# A nanobody against a PemK/MazF family toxin

Target, a type II toxin-antitoxin system PemK/MazF family toxin from Bacillaceae: MKPRRVVVISSDDINQNDEFEYILVAPINTIKEQERNKDWYSILKDDEHPIYTYIPNEKFERYVDLSQTASIHKSLLLKKYNKVDQERWCVLEENLLHCLSLGIFEGDAPGD

Starting nanobody (VHH), numbered sequentially along its chain: QVQLVESGGGLVQAGGSLRLSCAASGSISGIYSMGWYRQAPGKQREVVATSRIGRPPRYADSVKGRFTISRDNDKNTVDLQMNNLKPEDTADYYCRAALIESSRDPYSYWGQGTQVTVSS

Computed backbone of the complex, before any changes:
């Protein structure tokens, strides 16, 4: 078993409160060289991917995979790295809202 | 298979307006985004404007305030209203539909393009 990079997507109210043992995370994957020719990579780079969020890096391009969001025990967090850049976080947050719900609780009006 | 048909391109004087239209047909149920891209000679294709279901439109900085994208989800059409056109807007304009289906990575279909020429 090997450690995986994750981004914590649960709120600070949960993350920083010792009464909560679990947090929500999504994995961060490295983009392989052979993927850069594929449509999904182009869509990802344009911030048009419905599930993945592109994370730029000079050495290793990465993406957040919201389809594998999971609740994990806080004790499984081994090492803290950098925060996601604010602009990238805004794109991730927008995708998160759409991945978790397609419906609206205020009535029968689907999203535009 | 999805087919995209663009229309509305042409020659226009600087400061003028054009409206591009793109209609999608075929197996269209998986389309989650439609948008306009452009490519000037010798340059890479760049995003102009996109419309995703349930999200506000997105625009390239160079066209904000001048271009307006509108989408009719029932007809699977996307229009681009281009106002206050400038010579640097001269390019081939392409419609793109992005699709997602279960068990597949998202993928795109592209139109054949419509030429926009803005003369000074």
């Amino acid at each position: 078993m090997k450690p995986r990079r994750v981004v914590v997507i649960s709120s600070d109210d949960i993350n920083q409160n010792d009464e909560f043992e679990y947090i929500l995370v999504a994995p961060i994957n490295t983009i392989k060289e052979q993927e850069r020719n594929k449509d999904w990579y182009s869509i990802l780079k344009d911030d048009e991917h419905p599930i993945y969020t592109y994370i730029p890096n000079e050495k290793f391009e990465r993406y957040v995979d919201l389809s594998q969001t999971a609740s994990i025990h806080k004790s499984l967090l081994l090492k803290k790295y950098n925060k996601v850049d604010q602009e990238r976080w805004c794109v991730l947050e927008e995708n998160l809202l759409h991945c978790l719900s397609l419906g609206i609780f205020e009535g029968d009006a689907p999203g535009d | 298979q999805v087919q995209l048909v663009e229309s509305g391109g042409g020659l226009v004087q600087a400061g003028g307006s054009l409206r591009l239209s793109c209609a999608a047909s075929g197996s269209i149920s998986g389309i989650y985004s439609m948008g306009w891209y452009r490519q000037a000679p010798g340059k890479q294709r760049e995003v102009v404007a996109t419309s995703r279901i349930g999200r506000p439109p997105r625009y390239a900085d160079s066209v904000k305030g001048r271009f307006t994208i509108s989408r009719d989800n029932d007809k699977n059409t996307v229009d681009l209203q281009m106002n206050n056109l400038k010579p640097e807007d001269t390019a081939d304009y392409y419609c793109r539909a992005a699709l997602i289906e279960s068990s597949r990575d998202p993928y795109s279909y592209w139109g054949q393009g419509t030429q926009v020429t803005v003369s000074s």

The site is largely acidic. It spans the target's helical residues D39, W40 and D46, the loop from D47 to P50, and another helix carrying E94, N95 and H98. The binder's CDR1 and CDR2 converge on target E48, while CDR3 lies against target D39, W40, D46, H49 and P50.

All structures and changes in binding described here are computed, and none has been measured. Each variant is compared with the parent, the best design up to that point.

## CDR3 and the target's W40 helix

R96V/D105S changes two CDR3 residues: R96 forms a salt bridge with target D46, and D105 rests against target W40. The result is a large predicted loss. The variant cannot be placed on the target with confidence, so its contacts are unknown. Losing the charge pair is a plausible cause, though D105S may contribute.

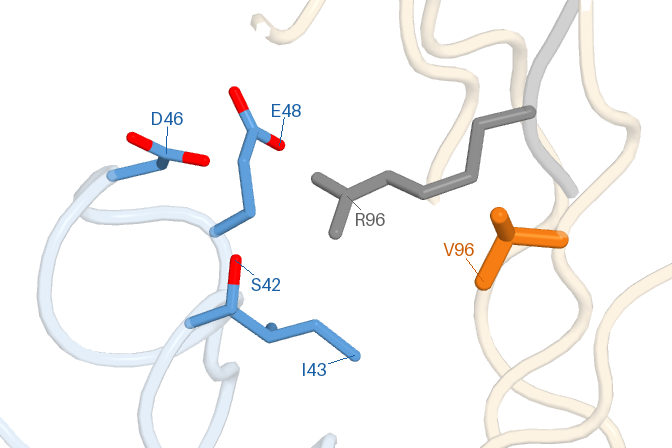
R96V near target S42, I43, D46 and E48, with the old side chain gray, the new one orange and target residues blue. Each close-up shows one of several predicted models, with close polar atoms joined by dashes; only those that persist from model to model count as bonds in the text.

P106I replaces a CDR3 proline lying against target H49 and P50. It comes out ahead in the prediction and becomes the parent. The isoleucine reaches target D39, W40, I43 and H49, while binder A98 picks up target I43 and binder I100 picks up target P50. A branched hydrocarbon probably covers this nonpolar patch better, outweighing a few contacts lost elsewhere.

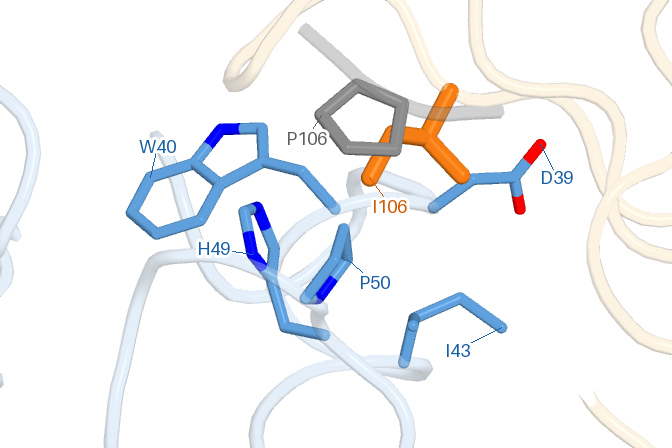
P106I with target D39, W40, I43, H49 and P50.

P57K/A98V alters P57 in CDR2, which has no lasting target contact, and A98 in CDR3, which touches target I43. This is a predicted gain, and both mutations are kept. V98 stays on target I43, K57 finds no regular partner here, and binder R104 gains contact with target Y52. Valine may fill the space better and lysine may suit the acidic surface, but their contributions cannot be separated.

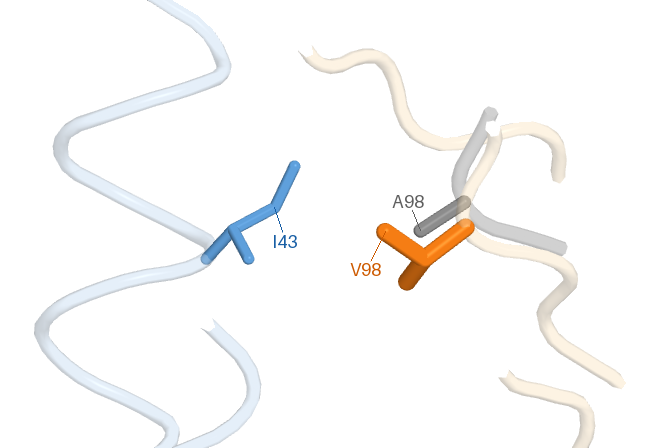
A98V beside target I43.

In G54Y/I106H, the CDR2 glycine only grazes target F105 and D108, while the isoleucine sits against target W40, I43 and H49. The variant falls behind in the prediction. Y54 meets target F105 and H106 keeps the isoleucine's neighbours, but binder R52 loses its hydrogen bond to the backbone of target D47. Polar histidine may suit the patch less well, or tyrosine may disturb CDR2.

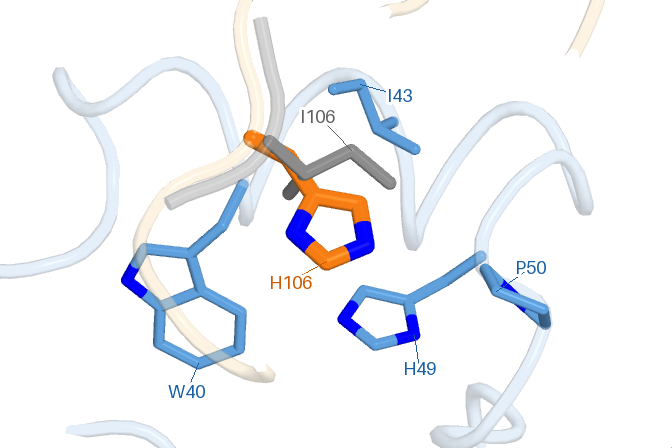
I106H among target W40, I43, H49 and P50.

## Charged and aromatic contacts of CDR2 and CDR3

R52F/R104E replaces two arginines. R52 in CDR2 bonds to the backbone of target D47, lies along E48 and pairs with E94. R104 in CDR3 pairs with target E35, rests on W40 and Y52, and hydrogen-bonds to Y52 and Y63. A predicted loss follows. F52 retains only the contact with target E48, and E104 brings a negative charge close to target E35. Either change could be costly on so acidic a surface.

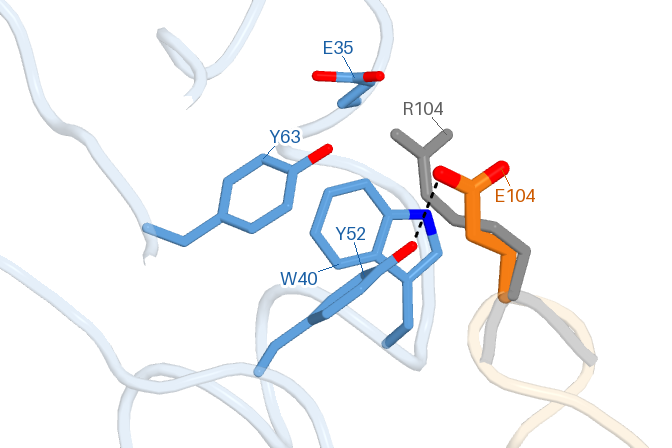
R104E with target E35, W40, Y52 and Y63.

S51D/I106F changes a CDR2 serine with no regular target partner and the isoleucine on target W40, I43 and H49. It comes out behind in the prediction. D51 makes no lasting contact either, while F106 lies on target H49 and P50, away from W40 and I43. Binder I100 and S103 also lose contacts, suggesting that the ring displaces CDR3, although the added acid may matter too.

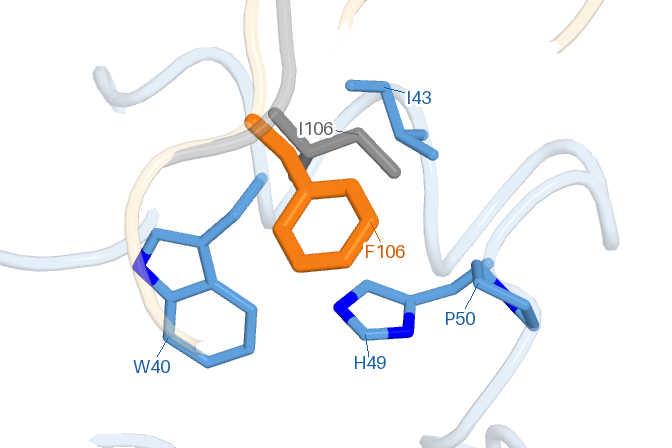
I106F with target W40, I43, H49 and P50.

R104K, on its own, changes the arginine that engages target E35, W40, Y52 and Y63. Predicted binding is essentially level, and the parent stays. Lysine still lies against target W40 and Y52, without the salt bridge or hydrogen bonds. Those polar contacts therefore seem dispensable when a long, positive side chain remains.

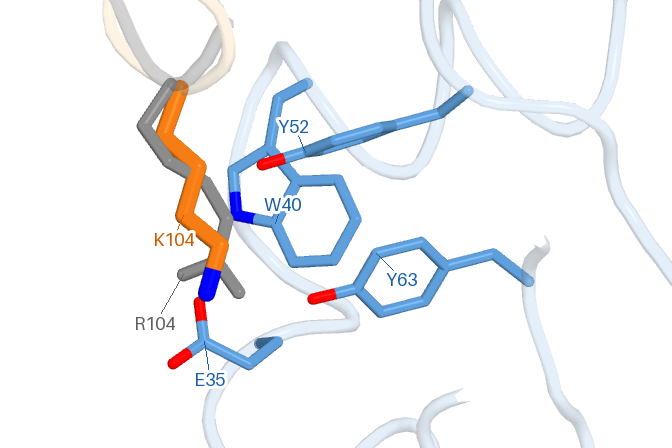
R104K with target E35, W40, Y52 and Y63.

R96W/Y107L replaces the arginine bonded to target S42 and D46 and the CDR3 tyrosine resting on target D39. The prediction puts it far behind. W96 lies against target E48, L107 hardly reaches target D39, and binder S33 loses its hydrogen bond to target E48. Tryptophan's bulk is probably no substitute for the charge pair, though the missing ring at 107 could share the blame.

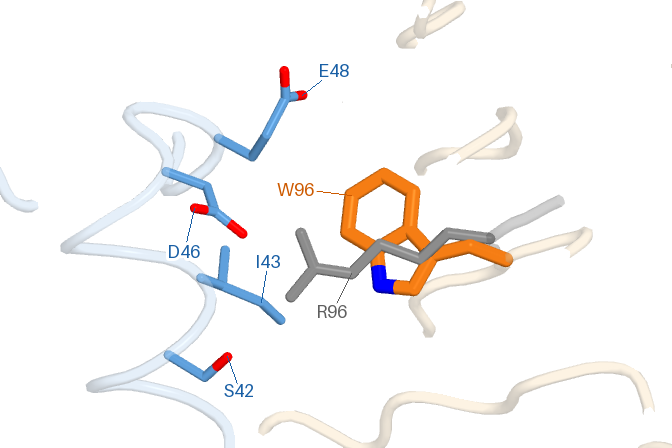
R96W near target S42, I43, D46 and E48.

## The CDR3 tip and neighbouring loops

I100L/S103A concerns two CDR3 residues: I100 touches target P50, and S103 rests on target Y52 while its backbone bonds to target H49. The pair comes out ahead in the prediction and is carried forward. Both new residues keep these contacts, and binder R52 regains a salt bridge with target E48. The serine hydroxyl appears unnecessary, but such similar contacts do little to explain the gain.

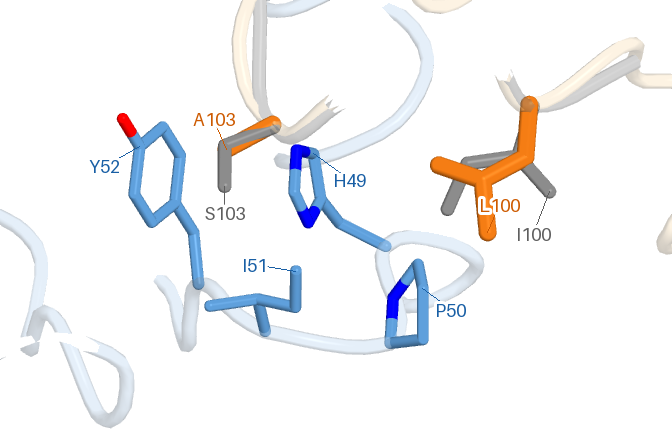
S103A and I100L along target H49, P50, I51 and Y52.

G54N/R104K changes the CDR2 glycine, now without a regular partner, and the arginine on target E35, W40, Y52 and Y63. There is no clear predicted change, so neither is kept. N54 only brushes target H98 and F105, and K104 again holds just the two aromatic contacts. The asparagine seems too peripheral to matter.

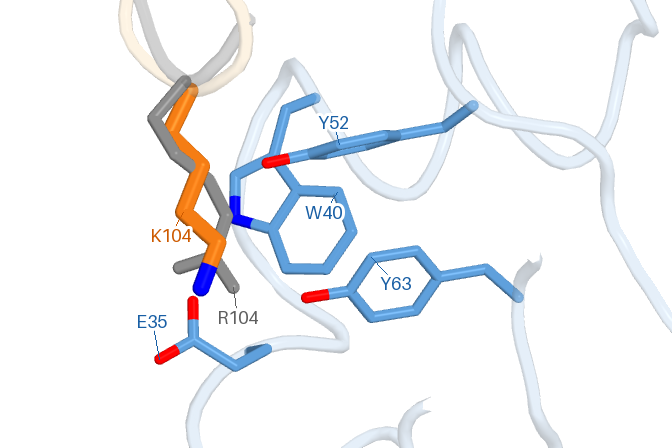
R104K, from G54N/R104K, with target E35, W40, Y52 and Y63.

I31L/R104K pairs the same arginine substitution with a change at I31 in CDR1, which has no consistent target contact. It ties with the parent in the prediction and is not adopted. L31 also stays off the target, and K104 lies on target W40 and Y52 as before, so both swaps appear tolerated.

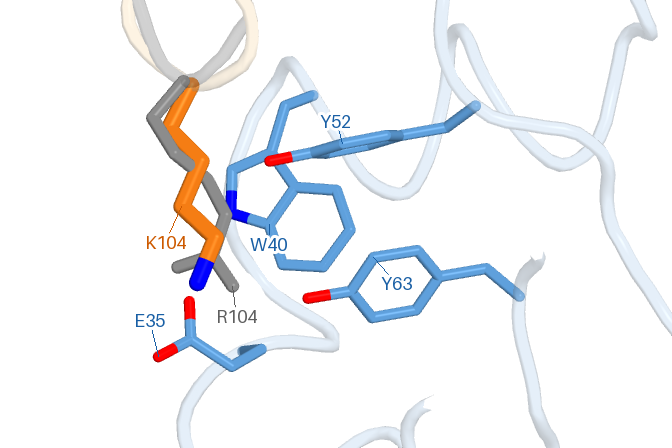
R104K, from I31L/R104K, with target E35, W40, Y52 and Y63.

In I53Y/A103V, the CDR2 isoleucine just skims target H98, and the alanine bonds through its backbone to target H49 and touches Y52. This gives a predicted loss. Y53 makes no closer contact, while V103 keeps the bond and adds packing against target H49 and I51. The contacts show no obvious defect; valine may crowd the loop, or tyrosine may fit CDR2 poorly.

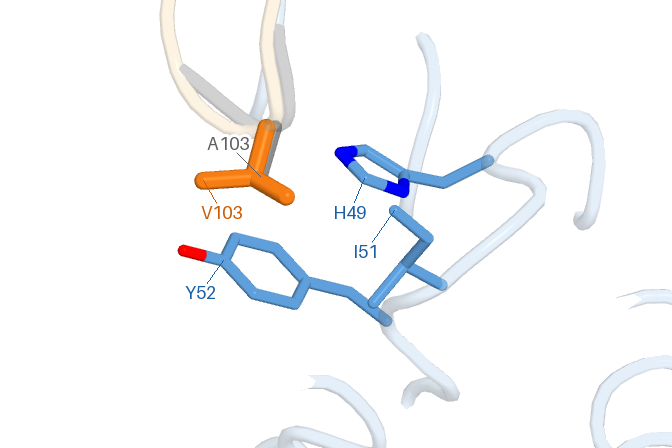
A103V beside target H49, I51 and Y52.

## The flanks of CDR3

R96F/Y107E replaces the arginine paired with target D46 and the tyrosine on target D39. The predicted loss is large. F96 has no lasting partner, E107 scarcely touches target D39, and binder S33 and R52 lose contacts with the target's D47–E48 loop. All three variants lacking R96 fall far behind, which points to its salt bridge, though each carries a second mutation.

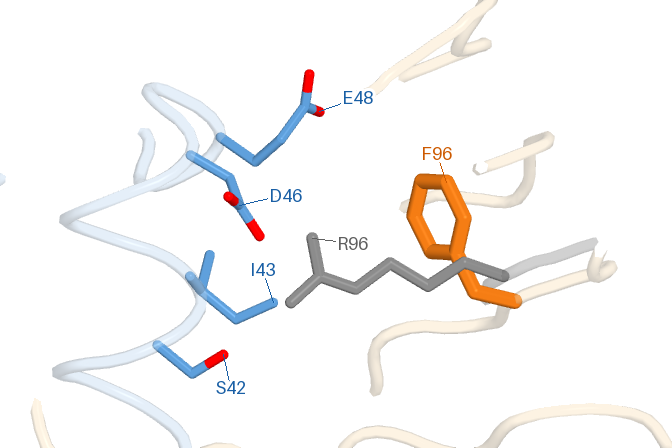
R96F near target S42, I43, D46 and E48.

L100F/Y107F changes the residues lying on target P50 and D39, respectively. The prediction is about even, and the parent is retained. F100 extends to target I51 and F107 stays on target D39, while binder R52 loses its salt bridge with target E48. The ring at 107 apparently suffices without its hydroxyl.

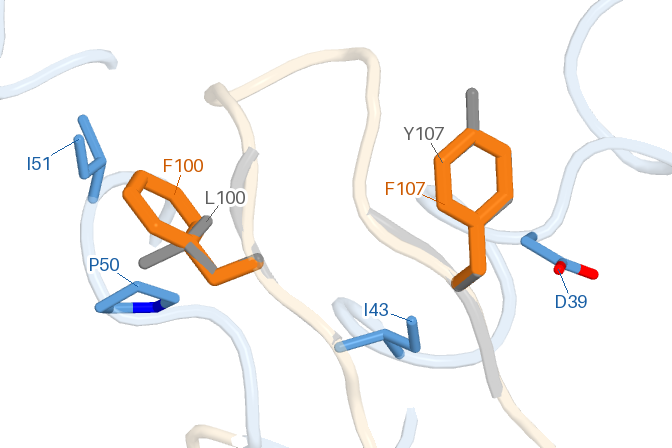
L100F and Y107F with target D39, I43, P50 and I51.

Y32F/S108D alters the CDR1 tyrosine on target P50 and the CDR3 serine whose backbone bonds to target D39. It ends up behind in the prediction. F32 touches target P50 and H98. D108 touches target I43 but loses the backbone bond and sits near the like charge of target D39. Binder T50 and R52 also lose contacts with target E48. Repulsion may contribute, as may the missing tyrosine hydroxyl.

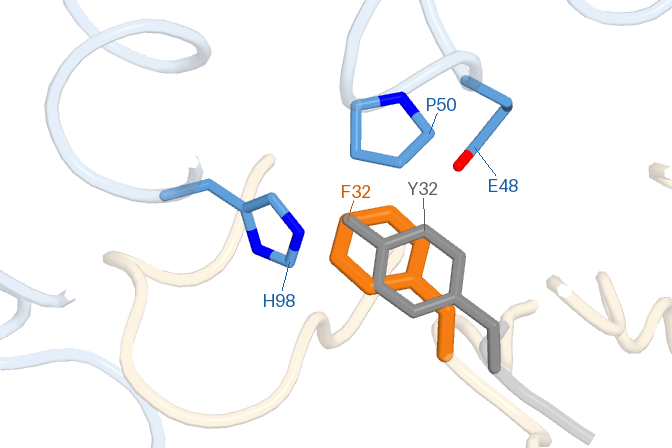
Y32F with target E48, P50 and H98.

Y32F/S108F starts from the same contacts, with target P50 and D39. The outcome is a predicted loss. F32 stays on target P50, and F108 keeps the backbone bond while spreading over target D39, S42 and I43. Binder R52 and R55 lose bonds to the target backbone, although they gain other contacts. Since this variant and the previous one share Y32F, neither loss can be pinned on position 108.

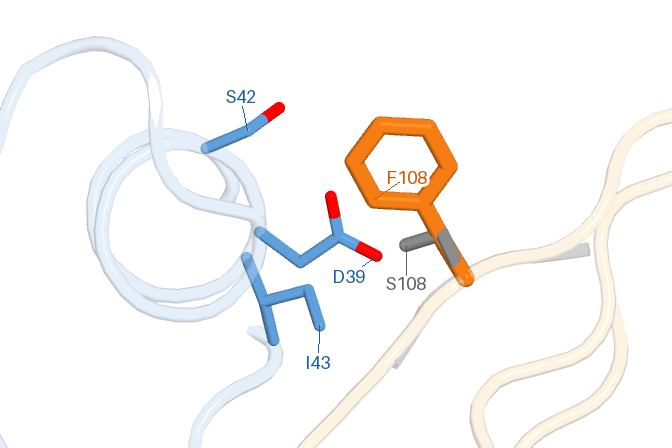
S108F against target D39, S42 and I43.

## The target's H49–Y52 stretch and E94 helix

V98L/A103Q changes the valine on target I43 and the alanine at target H49 and Y52. It comes out far behind in the prediction. L98 also reaches target E48, and Q103 adds target I51 and a hydrogen bond to S67. However, binder I106 leaves target H49 and binder Y107 leaves target D39. One or both longer side chains probably push CDR3 out of position.

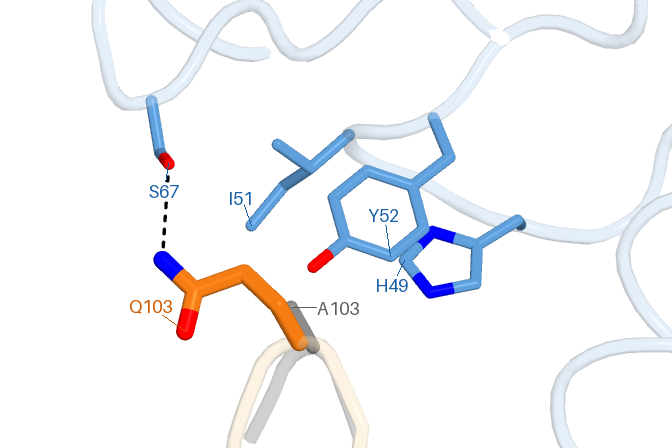
A103Q with target H49, I51, Y52 and S67.

A103P/R104K changes that alanine together with the arginine on target E35, W40, Y52 and Y63. Predicted binding holds steady, and the parent stands. P103 keeps the backbone bond to target H49 and the contact with Y52, while K104 lies on target W40 and Y52. Compact proline seems compatible with this bend in CDR3.

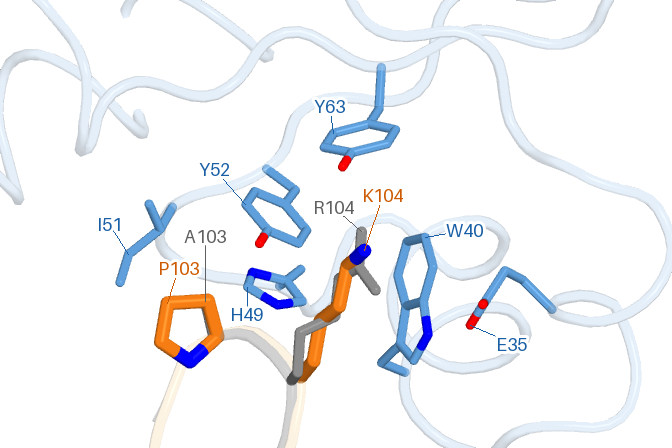
R104K and A103P with target E35, W40, H49, I51, Y52 and Y63.

R55F/K57A removes two CDR2 charges. R55 lies along target E94, N95 and H98, with hydrogen bonds to the first two, and K57 now pairs with target D112. The prediction shows no real difference, and neither mutation is kept. F55 covers the same helix plus target P50, while A57 only grazes target D108 and A109. Aromatic packing may make up for the lost polar contacts.

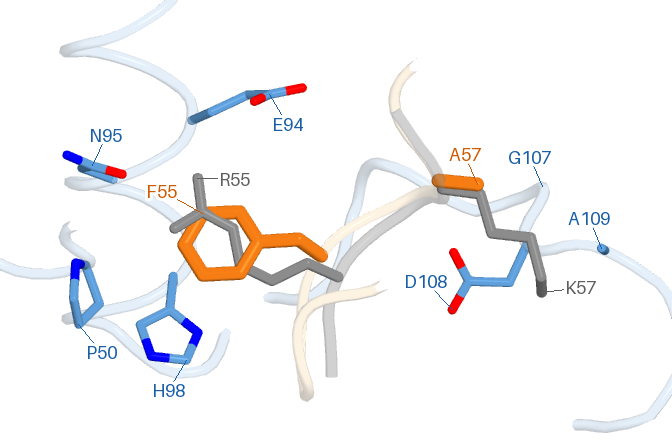
R55F and K57A with target P50, E94, N95, H98, G107, D108 and A109.

## The resulting complex

The best design carries P57K, A98V, I100L, S103A and P106I. It shows a large predicted gain over the start, and its modelled interface is moderately confident.

Final sequence: QVQLVESGGGLVQAGGSLRLSCAASGSISGIYSMGWYRQAPGKQREVVATSRIGRPKRYADSVKGRFTISRDNDKNTVDLQMNNLKPEDTADYYCRAVLLESARDIYSYWGQGTQVTVSS

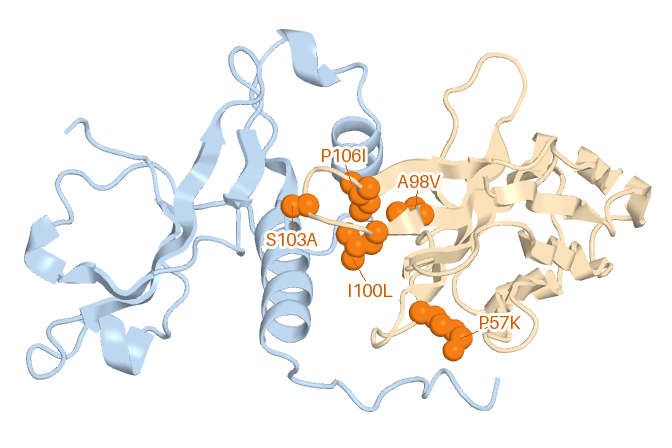
The whole final complex, with the target pale blue, the binder pale orange and the side chains that differ from the start as orange spheres.

## What the target wants from a binder

The predictions favor positive charge facing the acidic D46–E48 stretch of the target. Binder R96 pairs with target D46, while binder S33, T50, R52 and R58 surround target E48. At binder position 104, arginine and lysine serve about equally against target W40 and Y52.

They also favor moderately sized nonpolar residues in CDR3. Isoleucine at 106, on target W40, I43 and H49, is the only gain traced to a single mutation. Valine at 98 on target I43 and leucine at 100 on target P50 each arrive with a second mutation, and phenylalanine is tolerated at 100. Position 103 appears to suit compact alanine or proline, and 107 an aromatic ring against target D39. The charges at binder 55 and 57 look replaceable.

On the evidence of paired mutations, the things to avoid are replacing R96 with a hydrophobic residue, placing acids near target E35 or D39, dropping the hydroxyl of Y32, and adding bulk at 98, 103 or 106. On this surface, extra contacts at one position often accompany a predicted loss, especially when neighbouring residues give up theirs.